Designing a nanobody against a bacterial Rrf2 family protein

The starting design is a nanobody that the model cannot place on its target, a bacterial Rrf2 family protein, with any confidence. All structures and outcomes here come from comparing computed predictions, and none is measured.

Target sequence: MKISVRFTAAVHTLLCIRYFEKDMRVTSDFISASTGVNAVIIRKILLQLQKAGLVETAAGVGGSHLAQTADKITLLDVYNAINEGDEERDIFNFHPKPNPKCPVGRKIHLVLDDKLDDAQNAMKDSLSKTTIADLSKDI

Starting nanobody: EVQLVESGGGLVQTGGSLRLSCTASGSISRFMFMGWYRQVPGTQYELVAGIFSTGGIYYEDSVKGRFTISRDNAKNTLYLQMNSLKPEDTGMYYCAGLEFGEDEFSWGQGTQVTVSS

This is the structural model for those sequences.
Amino acid sequence: MKISVRFTAAVHTLLCIRYFEKDMRVTSDFISASTGVNAVIIRKILLQLQKAGLVETAAGVGGSHLAQTADKITLLDVYNAINEGDEERDIFNFHPKPNPKCPVGRKIHLVLDDKLDDAQNAMKDSLSKTTIADLSKDI
Amino acid sequence: EVQLVESGGGLVQTGGSLRLSCTASGSISRFMFMGWYRQVPGTQYELVAGIFSTGGIYYEDSVKGRFTISRDNAKNTLYLQMNSLKPEDTGMYYCAGLEFGEDEFSWGQGTQVTVSS
Repeated sequence: MKISVRFTAAVHTLLCIRYFEKDMRVTSDFISASTGVNAVIIRKILLQLQKAGLVETAAGVGGSHLAQTADKITLLDVYNAINEGDEERDIFNFHPKPNPKCPVGRKIHLVLDDKLDDAQNAMKDSLSKTTIADLSKDI
Repeated sequence: EVQLVESGGGLVQTGGSLRLSCTASGSISRFMFMGWYRQVPGTQYELVAGIFSTGGIYYEDSVKGRFTISRDNAKNTLYLQMNSLKPEDTGMYYCAGLEFGEDEFSWGQGTQVTVSS
């Protein structure tokens, strides 16, 4: 739930920067007003996007700009950025320490891991096909 | 193209109030964002207050608590209530809006606000 909200807020953040950066200084307070997301959370998202090379932020009270053209920023890039650049992060969190003394617990990873990998790769493939530029055409 | 026309500017003493209006030639529900900008003489435009179609509101720090942005969809008008005015609020105030599906802002011609001591 939390991860999903950060992903959509991050996409919304990039759309704000794309739409407004030519006309104004795009600050975390401005993005907070647009997204309805607390400015502290927006600042964390901006830091994650900057660390991933998707935005540039001027020092001090400066605003944010896209560091790449909007047609080169995919939804997968955003997903990876908010997961702190770990593209190996699974969308399914396995319950910890299945009991190896149970026949089901012993085999659950063996029988399920490939299916979860397939689902995750399908999700990543889908996200890689849409750019920030694609989304902005529909606004 | 939607036209924006500002009114309500003028000369006012420090501590006074003014209410700016921005009337659109069409429905303001077409704007994803509308805002009031002011130009400090010799510098860039500054966004003073803005309102998103979803109801989110932005204020520049120097006007928080003194200015109130609002809109009336039935009258196609954006308002800026400016209270406790200071000499540093002096400038040309512009109404601007970004329509859904557009890449460029629509701008009004501006209305002068002058705050005397």

Numbering runs sequentially along each chain, without an antibody scheme. Every swap is in the nanobody, and each candidate is compared with the reference, the best design so far.

1. Q: What do F52Q and I57P, both in the CDR2 loop, do to the starting design? A: The candidate ranks lower. It gives up an aromatic ring and gains a backbone-restricting proline, but neither version docks reliably, so contacts cannot explain the drop.

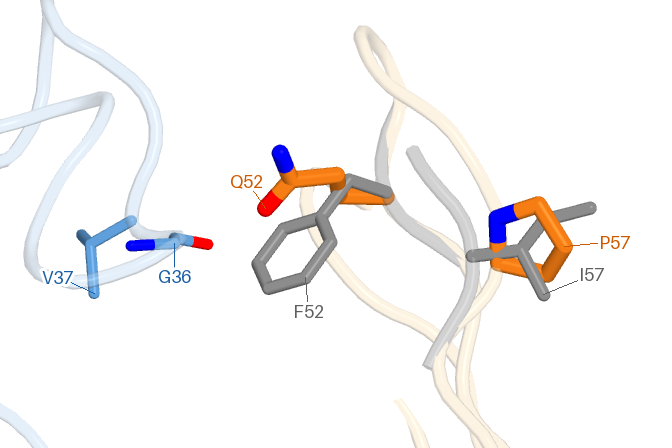
F52Q and I57P near target G36 and V37, with the old binder laid onto the new pose; old side chains are gray, new ones orange and target residues blue. Throughout, dashed lines are the polar contacts of just the one model drawn; the description keeps to bonds found in a majority of the models.

2. Q: How does L98F, in CDR3, fare? A: It is expected to hurt. The side chain becomes larger and aromatic, yet the pose stays uncertain, leaving no contacts to interpret.

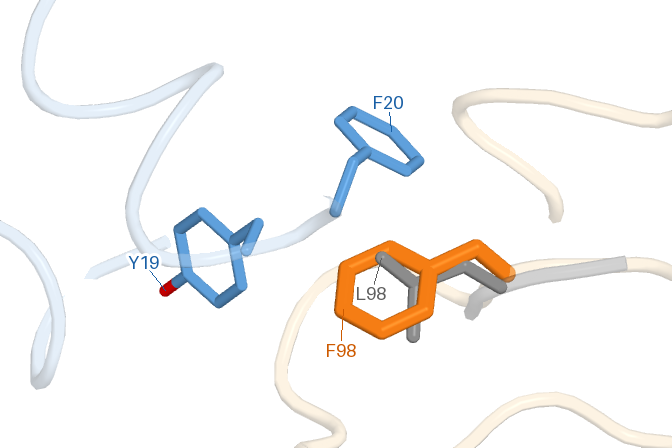
L98F with target Y19 and F20.

3. Q: What about F52H with G56F, in CDR2? A: This candidate is less likely to bind, by the model. One ring turns more polar and another replaces a flexible glycine, but again no dependable pose shows why that matters.

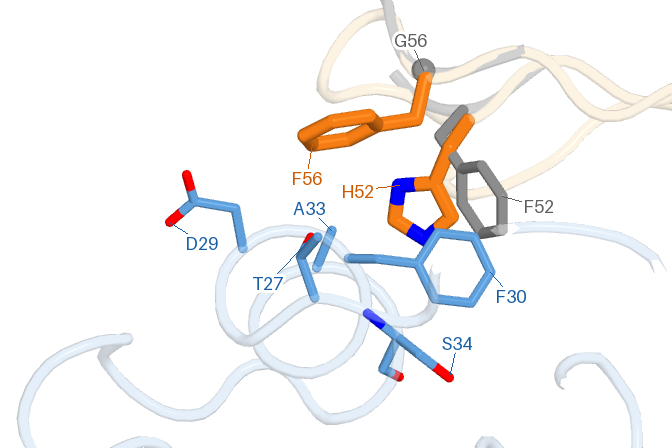
F52H and G56F with target T27, D29, F30, A33 and S34, the old binder laid onto the new pose.

4. Q: What follows from F100Y and G101R in CDR3? A: The modelled interaction gets stronger, and both swaps enter the reference. A definite pose appears, with Y100 grazing target I139. R101 lies against target D138 and I139, hydrogen-bonds to the backbone of K137 and D138, and forms a backbone-to-backbone bond with I139. Holding the end of the target chain may steady the pose, though neither swap is tested alone.

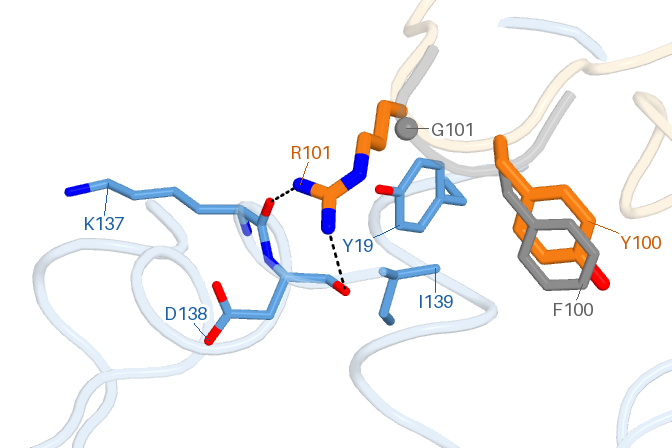
G101R and F100Y with target Y19, K137, D138 and I139.

5. Q: How do F52Y and I57T in CDR2 compare? A: They rank far lower. In the reference, F52 nestles against target F20, F30, A33 and S34, while I57 just brushes A33. With both swaps the pose becomes uncertain, perhaps because added hydroxyl groups suit this largely nonpolar patch poorly.

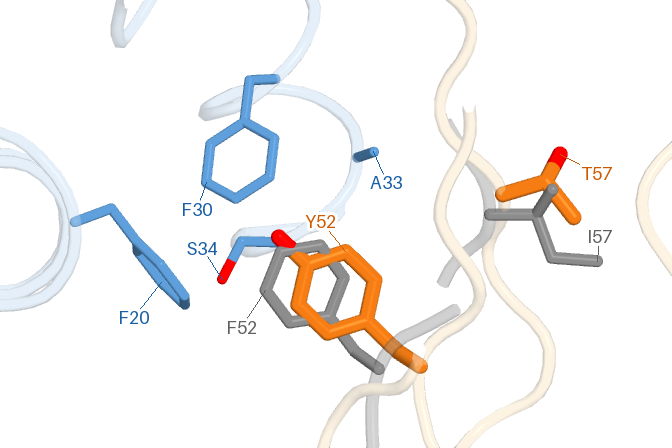
F52Y and I57T with target F20, F30, A33 and S34.

6. Q: What does Y58M do alone in CDR2? A: The modelled interaction gets weaker. Y58 rests against target D29 and F30, whereas methionine only skims F30 and A33. A flexible chain probably covers this surface less well than tyrosine's broad ring.

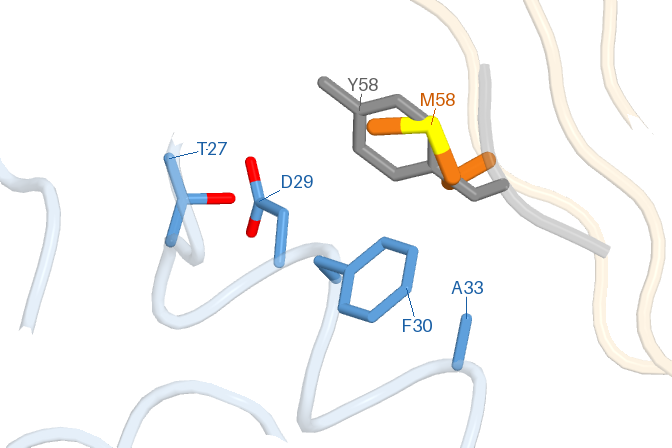
Y58M with target T27, D29, F30 and A33.

7. Q: And I57F and Y58V in CDR2, with E102L in CDR3? A: Binding becomes far less likely, by the model, and the docking is no longer reliable. I57 and E102 have only glancing contacts in the reference, with target A33 and Y19 respectively. Losing the Y58 ring beside target D29 and F30 is therefore a plausible cause, though not an isolated one.

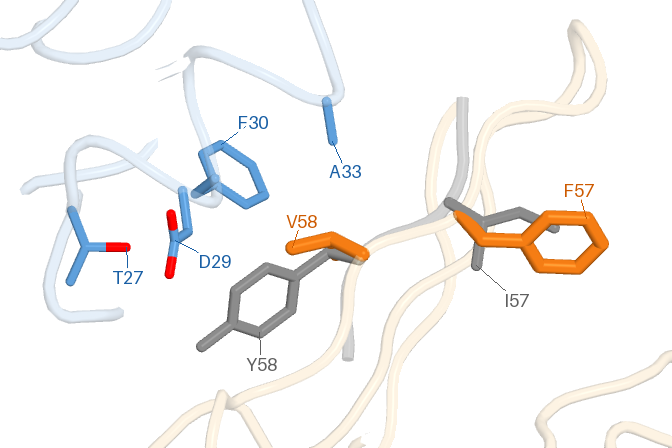
Y58V and I57F with target T27, D29, F30 and A33.

8. Q: What happens with Y58L in CDR2 and D103L in CDR3? A: The candidate ranks far lower, with no settled pose. Leucine replaces both the ring against target D29 and F30 and an acid lightly touching target Y19 and D23. Either loss could matter.

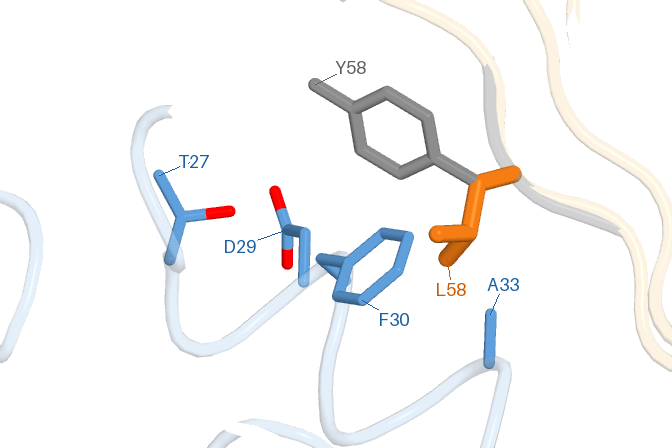
Y58L with target T27, D29, F30 and A33, the variant laid onto the earlier design's pose.

9. Q: What comes of shrinking two CDR3 residues, with L98G and D103A? A: The pair is expected to hurt badly, and the model loses the pose. L98 sits against target Y19 and F20, and glycine has no side chain to cover those rings. Alanine also removes the charge at 103, so the blame may be shared.

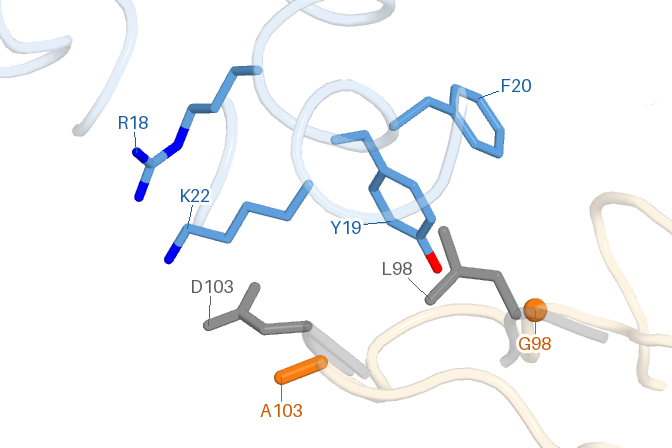
L98G and D103A with target R18, Y19, F20 and K22.

10. Q: How does L98F fare on the current reference? A: The modelled interaction gets much weaker. Leucine's contact with target Y19 and F20 gives way to an uncertain pose. Phenylalanine could in principle suit those aromatic neighbours, so the contacts offer no clear reason.

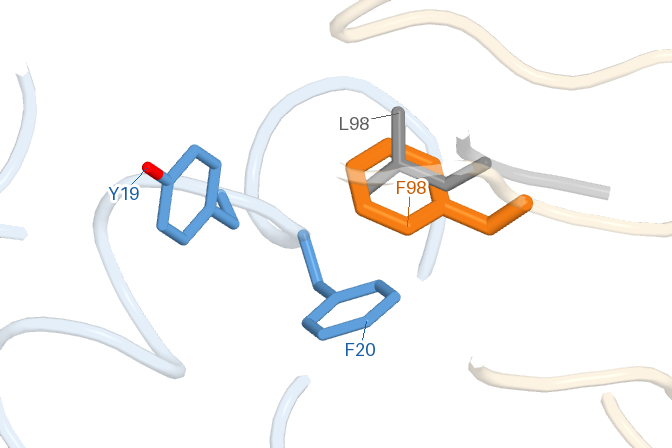
L98F with target Y19 and F20.

11. Q: What if L98F comes with F105L in CDR3 and M32D in CDR1? A: This candidate ranks far higher and becomes the reference, with all three swaps. F98 keeps leucine's contacts with target Y19 and F20. L105 retains target D23 but leaves F20, and D32 gives up methionine's hold on target Y19 and I139. Y100 now settles against Y19 and F20, and D103 against Y19, while R101 loses its hydrogen bond to the D138 backbone. Since L98F alone ranks lower, the smaller residues at 32 and 105 may make room for the rings at 98 and 100.

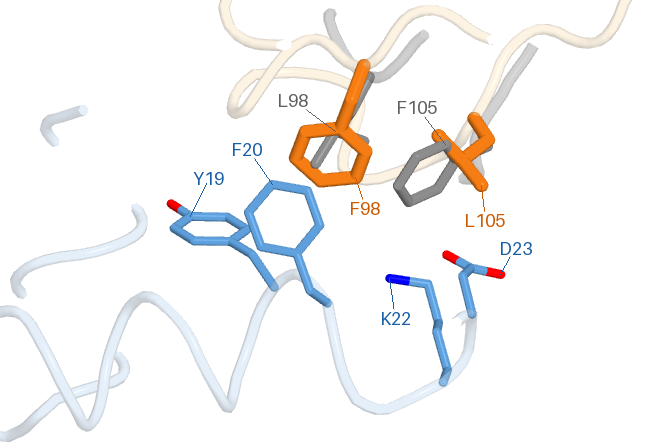
L98F and F105L with target Y19, F20, K22 and D23.

12. Q: What do F33L in CDR1 and Y100R in CDR3 bring? A: A far lower rank, and no trustworthy pose. In the reference, F33 meets target F20 and F30, and Y100 meets Y19, F20 and I139. Replacing both rings, one with a charged chain, probably breaks up this aromatic cluster.

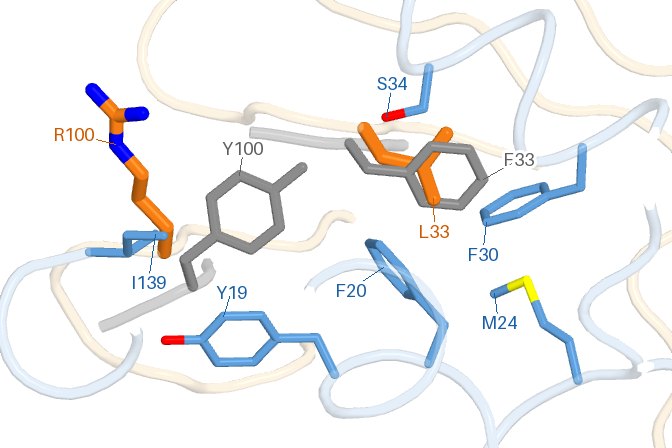
Y100R and F33L with target Y19, F20, M24, F30, S34 and I139.

13. Q: How does F98A in CDR3 turn out? A: By the model, it is far less likely to bind, and its placement is unresolved. Alanine's methyl group presumably cannot fill the space F98 occupies against target Y19 and F20. This lone swap suggests that the position needs bulk.

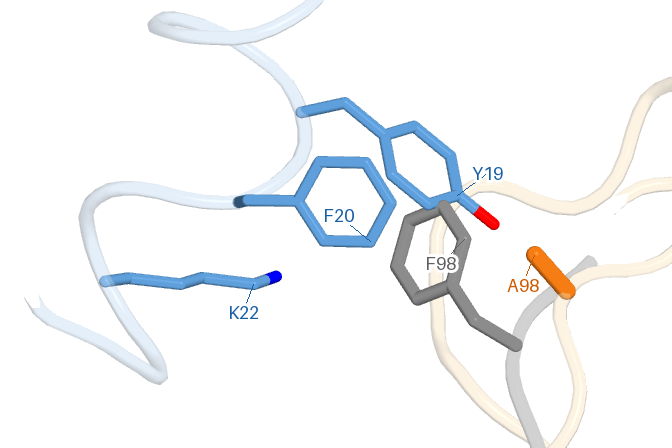
F98A with target Y19, F20 and K22.

14. Q: What is the effect of E99T in CDR3? A: It is expected to help, and joins the reference. Neither side chain touches the target consistently, so contacts do not explain the gain. Removing a negative charge or altering the loop's shape might contribute.

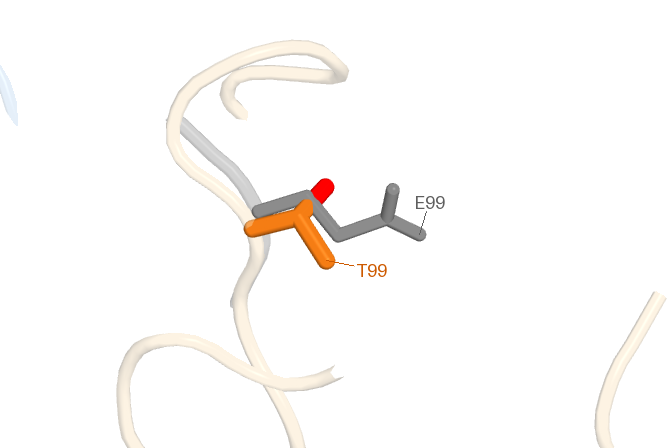
E99T, with no target residue close enough to be drawn.

15. Q: What about F52Y and Y58F together in CDR2? A: The modelled interaction weakens sharply, and the pose becomes doubtful. Both rings remain, but a hydroxyl is added beside target F20, F30, A33 and S34 and removed beside D29 and F30. Both candidates carrying F52Y fare badly, which casts suspicion on it without isolating it.

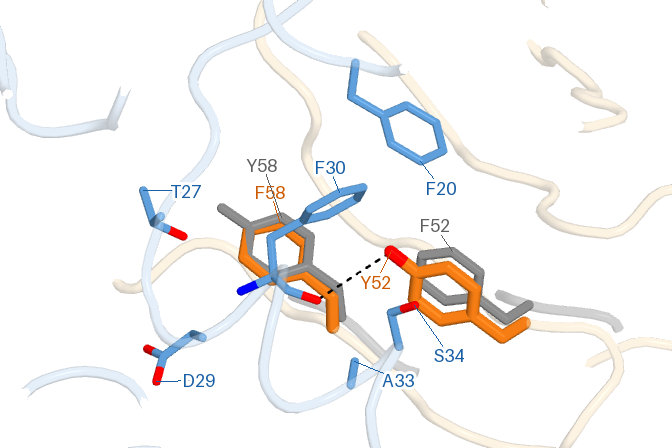
F52Y and Y58F with target F20, T27, D29, F30, A33 and S34.

The best design is candidate 14, carrying M32D, L98F, E99T, F100Y, G101R and F105L. It ranks far above the start and has a confident predicted interface.

Final nanobody: EVQLVESGGGLVQTGGSLRLSCTASGSISRFDFMGWYRQVPGTQYELVAGIFSTGGIYYEDSVKGRFTISRDNAKNTLYLQMNSLKPEDTGMYYCAGFTYREDELSWGQGTQVTVSS

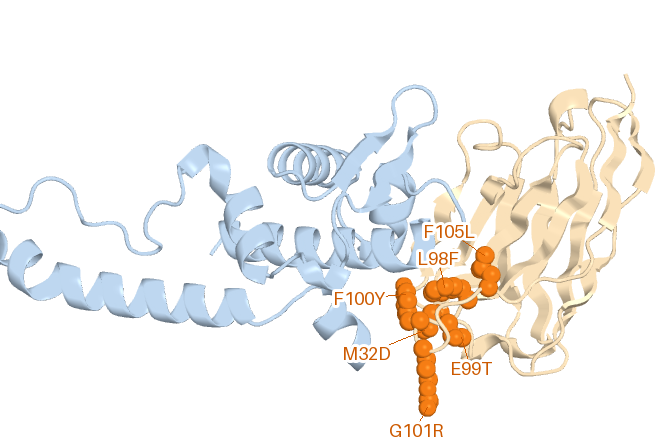
The whole final complex, with the target pale blue, the binder pale orange and side chains that differ from the start as orange spheres.

What does this target want? The predictions favor aromatic cover for its helical residues Y19, F20 and F30. Nanobody F98 and Y100 meet Y19 and F20, with Y100 also reaching I139. F33 and F52 span F20 and F30, and Y58 lies over D29 and F30. Leucines complete the patch, with framework L47 against target M24 and F30, and L105 against D23.

At the edges, the model favors complementary charge. Nanobody D103 forms salt bridges with target R18 and K22, and framework K64 forms one with target D29, although nanobody D61 puts a like charge nearby.

The predictions argue against a tiny side chain at 98 and against replacing Y58. Less directly, since these swaps come only in combinations, they discourage more polar residues at 52, removing the acid at 103 and losing the rings at 33 and 100. Bulk also depends on context: F98 is favored here only once D32 and L105 accompany it.